Mutating a minibinder against an Apibacter adventoris monooxygenase

Our target is the antibiotic biosynthesis monooxygenase from Apibacter adventoris: MTELKIIATLIIKNGYNREFEEILHFIADESRKESGNISYEIHQDIKNPLKFLILETWKSQEAINEHNLTLHFKKFTDSIKNKIDMLQIDIIKKIY

Our starting design is a minibinder of 63 residues: EEVVEVEEVSVEGDRVRVKARSEDGTRIIIRVDYEDMSKEEAIEFALELIALFSGFKVKVKKR

Predicted complex (target, then binder):
């Protein structure tokens, strides 16, 4: 069983920072409660206040699949619609 | 019926990349290292993520 990392990069539309931080705090808090979650951390780019990175570590692909089925994940995806310009998700494994 | 259009499905080495654009112009890019799953499973997972984030059914445009 291989731990997996997710790097989610979001570029939000101008004017949504306050609301988006609340959305991000919510998904982080709920995700950390999942038994399959090892860590879930919210970062903001030092130079671009519209760019956020979520750094996640999960116990397995199955843990990620279960996360995607949760109500808080659906609420998160609904909440960010029309508020972002770009979403990039990298699913990777730690090799060292 | 509302759909999101997949703009690219590419495989390079052991990584799948799927790009899509929602109707509001949002770019969605999913990249999966598929060492522990098949290429087809990685593509399906990426398409499922795109559907979840867009809220629409995903349609792959044939070329």
């Amino acid at each position: 069983m291989t731990e997996l990392k997710i790097i989610a990069t979001l570029i939000i539309k101008n004017g949504y920072n306050r609301e988006f931080e609340e959305i991000l705090h919510f998904i982080a808090d709920e995700s950390r409660k999942e038994s399959g979650n090892i860590s879930y951390e919210i970062h903001q780019d030092i130079k671009n206040p519209l760019k956020f990175l979520i750094l996640e570590t999960w116990k397995s692909q199955e843990a990620i699949n279960e996360h995607n089925l949760t109500l808080h994940f659906k609420k998160f995806t609904d909440s960010i619609k029309n508020k972002i310009d770009m979403l990039q998700i990298d699913i990777i494994k730690k090799i060292y | 019926e509302e759909v999101v259009e997949v703009e690219e499905v590419s495989v390079e080495g052991d990584r799948v990349r799927v790009k899509a654009r929602s109707e509001d112009g949002t770019r969605i890019i999913i990249r999966v290292d598929y060492e522990d799953m098949s290429k087809e499973e990685a593509i399906e997972f990426a398409l499922e993520l795109i559907a979840l984030f867009s809220g629409f059914k995903v349609k792959v445009k044939k070329r």

Let's look at the site, which has two parts. One is an exposed strand of the target, running from about D85 to I92. The binder lays its third strand alongside it, with R27, I29, R31 and D33 making backbone hydrogen bonds. The other is a largely hydrophobic surface, where L87, I89 and I91 of that target strand meet helical residues such as I64, F73 and F76. The binder covers this with F45, L52 and F53 from its first helix.

All the structures and binding effects we discuss are computed, and it would take experiments to confirm them. Each candidate is made from, and compared with, the best design so far, which I call the template.

Candidate 1. Variant F53Y, modelled against the target, shows a gain in affinity. In the binder's helix, phenylalanine lies against the target's F73, F76, T77, I80, L87 and I89. Tyrosine keeps all of these but I80, and the binder's F56 now settles against target K81. Perhaps the hydroxyl favors a ring position that suits the neighboring loop. Y53 goes into the template.

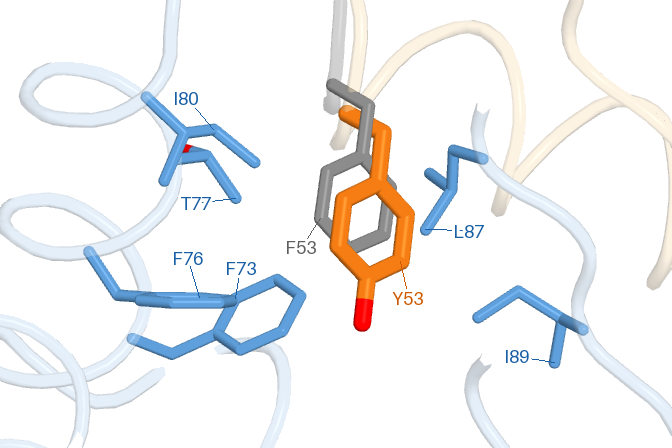
F53Y beside target F73, F76, T77, I80, L87 and I89, with the old side chain gray, the new one orange and the target's residues blue. In every panel, a dashed line is a polar contact in that particular model; some don't hold up in repeat predictions, and the text doesn't count them.

Candidate 2. The I30L, R31K, L49Y mutant is predicted to bind less avidly than the template. L30 still meets target I89, and K31 keeps its backbone bonds but loses the salt bridge to target D90. Y49 presses on the target's N68, I89 and I91, which leucine only grazes, while the binder's L52 loses target F73. Crowding by the larger ring is plausible, but we cannot separate the mutations.

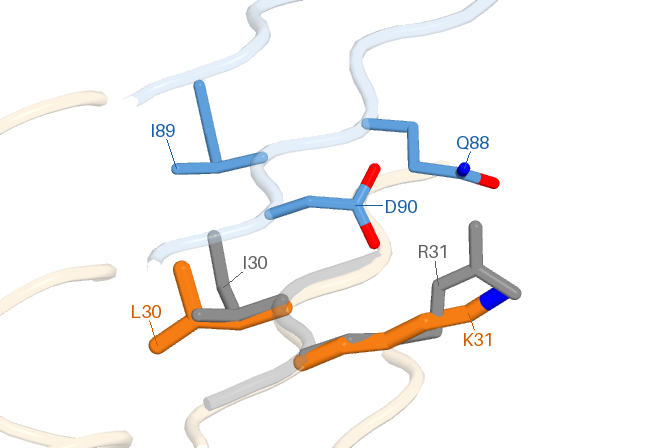
R31K and I30L, with target Q88, I89 and D90.

Candidate 3. With I28V, the binder is expected to bind less tightly. This strand residue only brushes target L87, before and after, so the contacts don't explain the loss. We keep the template as it is.

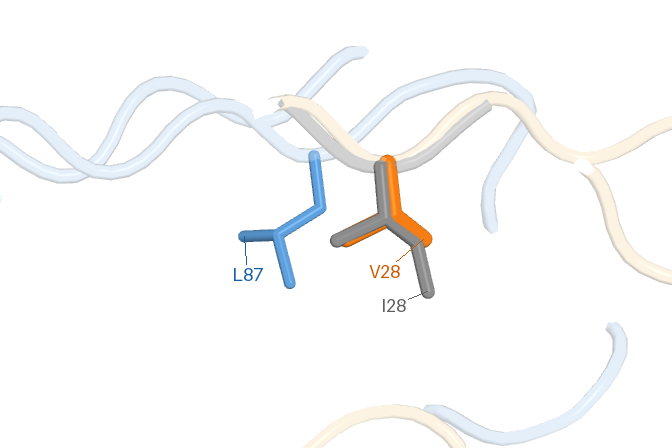
I28V, with target L87.

Candidate 4. Upon mutation to D24N, V32I and F45W, the complex is predicted to form more readily. In the binder's loop, N24 hydrogen bonds to target N82, which the template's aspartate hardly reaches. I32, like valine, rests on target I91. W45 holds the target's Q61 and I91 and adds I64, as its broader ring might lead us to expect, though the binder's Y53 lets go of target F76. No single mutation can claim the gain, and all three carry forward.

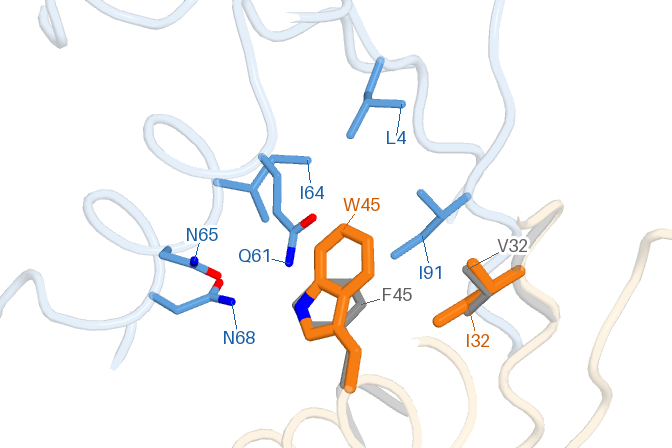
F45W and V32I, with target L4, Q61, I64, N65, N68 and I91.

Candidate 5. L52I, compared with the template, produces equivalent computed binding. Both isomers sit against the target's N68 and F73, so this helix position seems indifferent to where the side chain branches. Leucine stays.

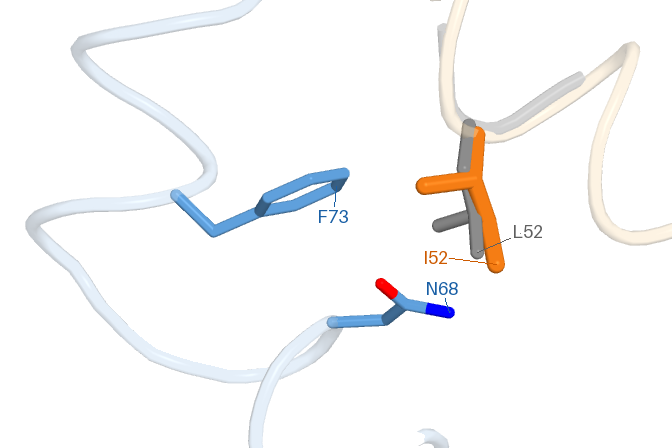
L52I, with target N68 and F73.

Candidate 6. Swapping in D33V and S54T is predicted to give a stronger binder. V33 keeps the backbone pairing with target I91, and T54, like serine, only skims target K81. The binder's I29 even loses a contact with target M86, so the contacts offer no clear reason. Valine generally suits a strand better than aspartate does and may steady the pairing, but that is an inference. Both mutations join the template.

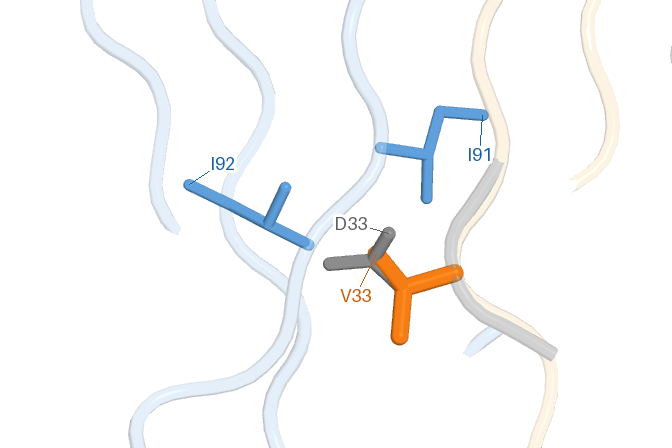
D33V, with target I91 and I92.

Candidate 7. Variant N24K, I32V, E35A shows a computed loss in affinity. K24 gives up the hydrogen bond to target N82, and A35 cannot make glutamate's salt bridge to target K93. V32 still touches target I91. Elsewhere, binder I29 regains target M86, and binder F56 leaves target K81. Losing a polar link at each end of the strand is a likely cost, though neither is tested alone.

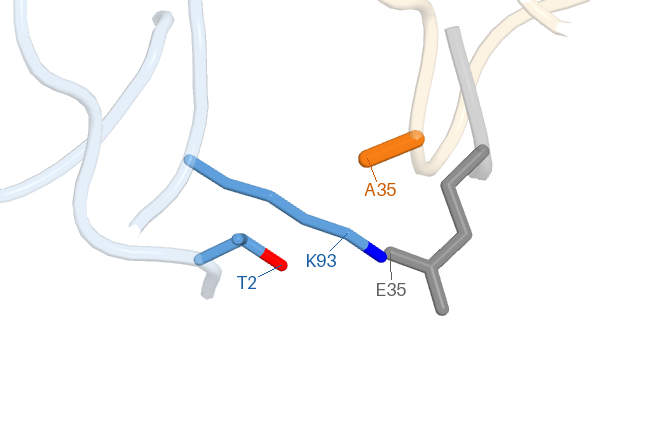
E35A, with target T2 and K93.

Candidate 8. The G25K mutant is expected to bind less avidly than the template. Either residue makes only glancing contact with target D85, so the interface tells us little. Position 25 begins the binder's third strand, just after a loop, where the backbone may need a shape that glycine adopts more easily. We keep glycine.

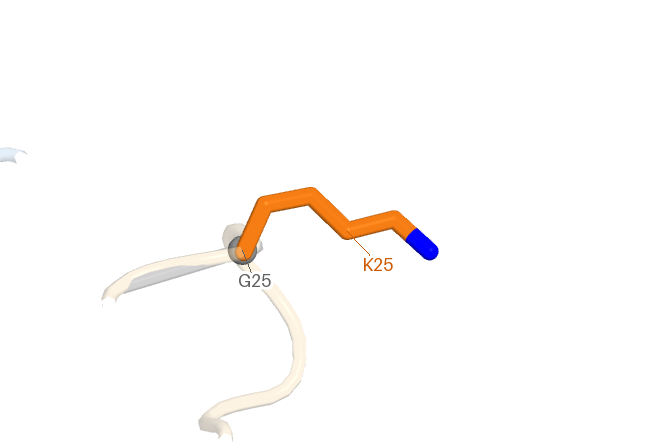
G25K, with no target residue close enough to draw.

Candidate 9. With S10K, the binder is expected to bind just as tightly. This position is on the binder's first strand, and neither side chain has a lasting contact with the target. The added charge apparently has nothing to act on, and serine remains.

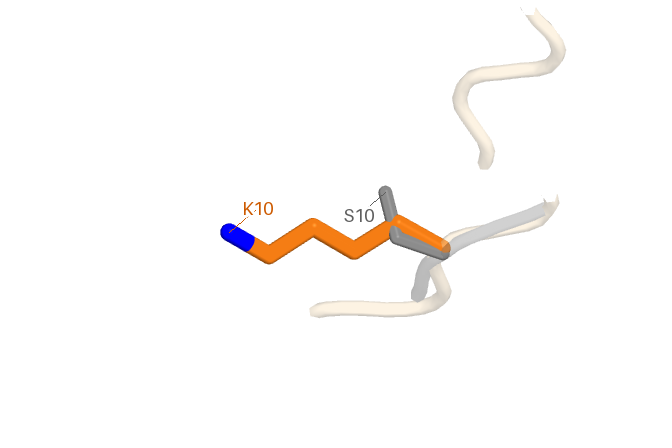
S10K, with no target residue near enough to show.

Candidate 10. Upon R31L, the modelled complex forms as readily as before. Leucine keeps the backbone bonds to the target's I89 and I91 and still lies against D90, but the salt bridge is gone. So that bridge appears dispensable, perhaps because water competes for the charges or because leucine compensates in other ways. This also cautions us against blaming candidate 2 on the bridge alone. The template retains R31.

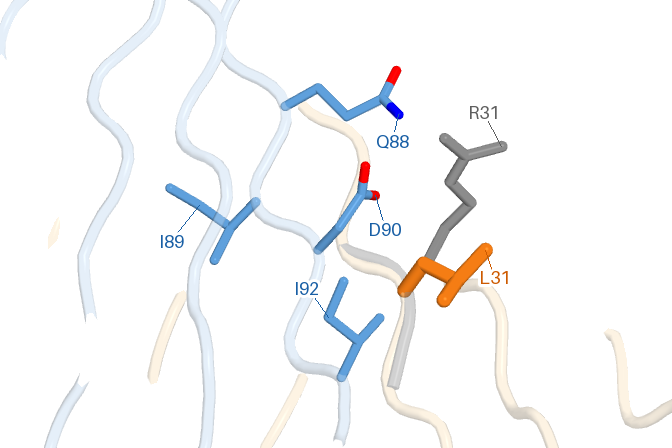
R31L, with target Q88, I89, D90 and I92.

Candidate 11. The combination of I28M, W45F and Y53F produces far looser predicted binding than the template. M28 makes fuller contact with target L87, and F53 adds the target's F76, T77 and I80. But F45 keeps only target I91, giving up Q61 and I64. Binder M37 picks up target Q61, while F56 loses target K81. Notice that the new contacts don't rescue the design. The return to F53 probably contributes to the loss, given candidate 1, and the smaller ring at 45 may too.

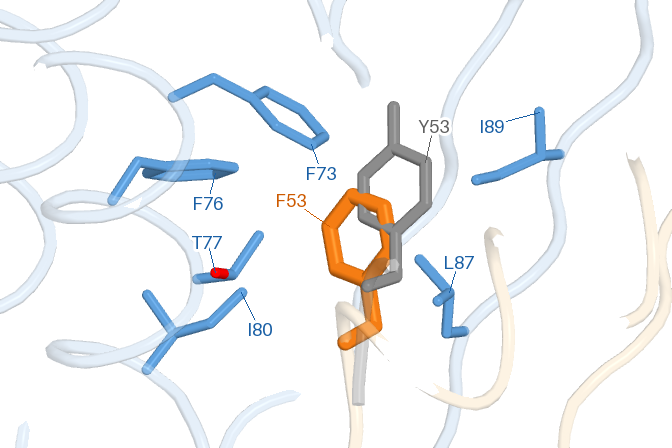
Y53F, with target F73, F76, T77, I80, L87 and I89.

Candidate 12. Swapping in V33L, T54K and F56Y is expected to leave a much weaker binder. L33 keeps its backbone pairing and reaches target I92, K54 hydrogen bonds to the backbone of target K81, and the binder's Y34 meets target L4. Against that, Y56 loses phenylalanine's hold on K81 and finds no stable partner. The trouble may lie where the binder's helix ends, but the contacts hardly account for so large a drop.

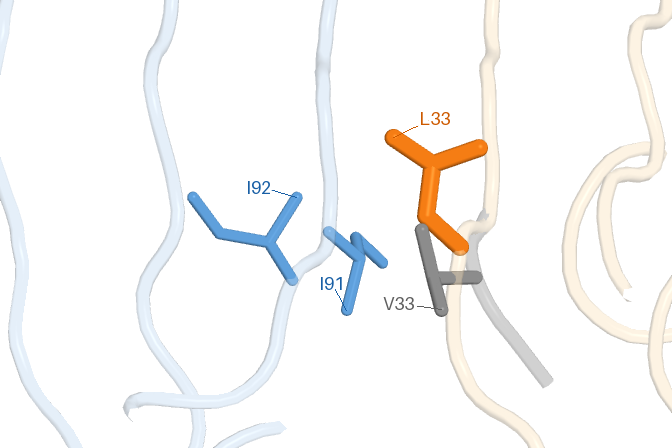
V33L, with target I91 and I92.

Candidate 13. Variant R27W, R31L, modelled against the target, shows a loss in affinity. Both positions keep their backbone bonds. W27 and the binder's I29 gain contact with target M86, and L31 again lacks the salt bridge to target D90. Because R31L alone is neutral on this same template, suspicion falls on R27W, or on removing both arginines together.

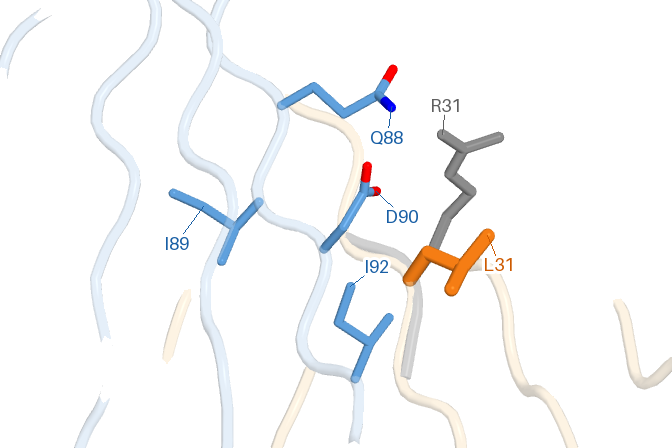
R31L, beside target Q88, I89, D90 and I92.

Candidate 14. The W45F, Y53F, T54S mutant is predicted to bind far less avidly than the template. Each mutation restores a starting residue in the helix. F45 loses the target's Q61 and I64, F53 regains F76, T77 and I80, and S54 remains at the fringe of K81. The binder's L52 shifts from target N68 to F73 and T77, and F56 again comes off target K81. Together with candidate 11, this suggests that W45 and Y53 are worth keeping as a pair.

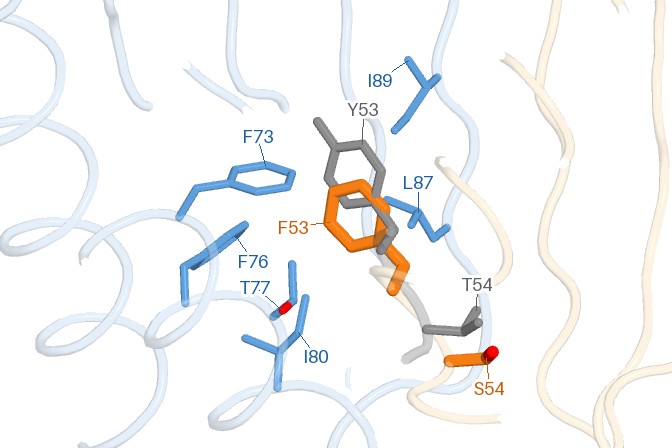
Y53F and T54S, with target F73, F76, T77, I80, L87 and I89.

Candidate 15. With N24D, R27A and R31P, the binder is expected to bind much less tightly. D24 bonds to the backbone of target N82, and A27 preserves its strand pairing. P31 touches the target's Q88 and D90 but loses the salt bridge and the backbone bonds to I89 and I91. The binder's I32 and V33 also lose their hold on target I91, and W45 loses target I64. Proline has no amide hydrogen to donate and fits poorly in a paired strand, so it is the likeliest cause.

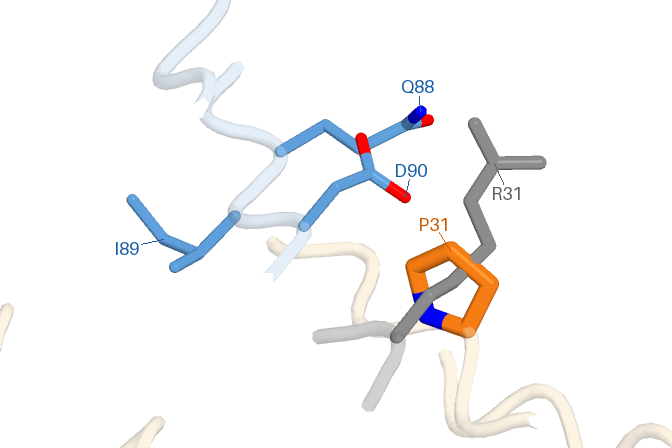
R31P, with target Q88, I89 and D90.

Candidate 16. Upon E7Y and I28V, the complex is predicted to form more readily. Position 7, on the binder's first strand, has no persistent target contact either way, and V28, like isoleucine, only grazes target L87. The contacts leave this gain unexplained. Recall that I28V alone is unfavorable in candidate 3, so either E7Y helps indirectly or valine behaves differently in this background. Both mutations enter the template.

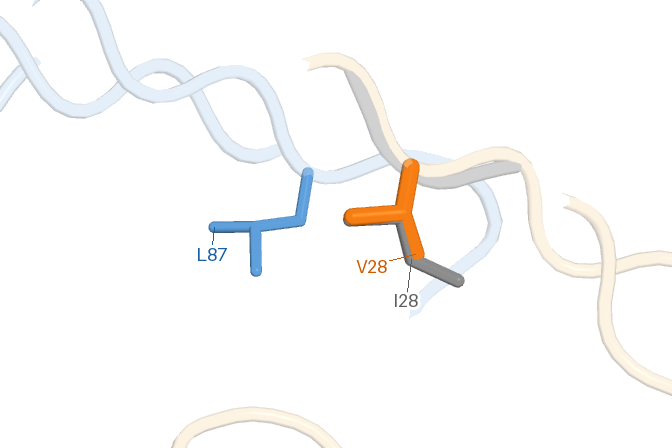
I28V, beside target L87.

Candidate 17. K61E, set against the template, produces equivalent predicted binding. Neither residue at this loop position engages the target steadily. Elsewhere, binder D36 gains a salt bridge to target K93 and W45 reaches target L4, without any evident benefit. We keep K61.

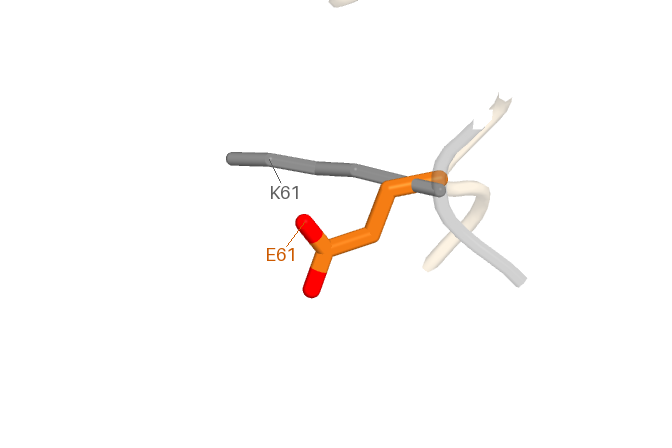
K61E, with no target residue close enough to appear.

That makes candidate 16 the best design overall. It carries E7Y, D24N, I28V, V32I, D33V, F45W, F53Y and S54T. It is predicted to bind far better than the start, and its interface is modelled with confidence.

Here is its sequence: EEVVEVYEVSVEGDRVRVKARSENGTRVIIRIVYEDMSKEEAIEWALELIALYTGFKVKVKKR

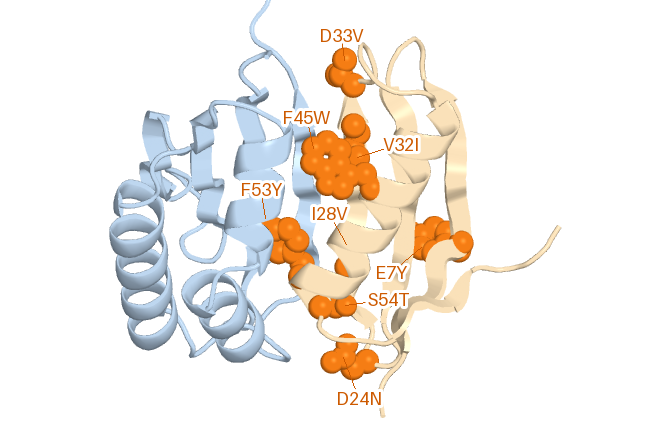
The whole final complex, with the target pale blue, the binder pale orange and the side chains that differ from the start as orange spheres.

So what does this target want? The predictions favor, first, an unbroken binder strand, with positions 27, 29, 31 and 33 pairing with the backbone of the target's D85, L87, I89 and I91. The best design has branched hydrophobic residues at 30, 32 and 33, against the target's I89, I91 and I92. Position 31 accepts arginine or leucine.

Second, they favor aromatic side chains in and just beyond the binder's helix: tryptophan at 45 across the target's Q61, I64 and I91, tyrosine at 53 against F73, L87 and I89, and phenylalanine at 56 beside K81. Leucine or isoleucine serves at 52. Third, they favor keeping the polar links at the edges, from binder N24, T26 and E35 to target N82, I84 and K93. Of the mutations retained, only F53Y shows a benefit on its own, so the others are supported as groups.

The predictions argue against lysine in place of G25 and, from combined mutations, against proline in the paired strand, tryptophan at 27, and phenylalanine at both 45 and 53. They also warn us against judging a design by added contacts, since several candidates gain new ones and are still predicted to bind more weakly.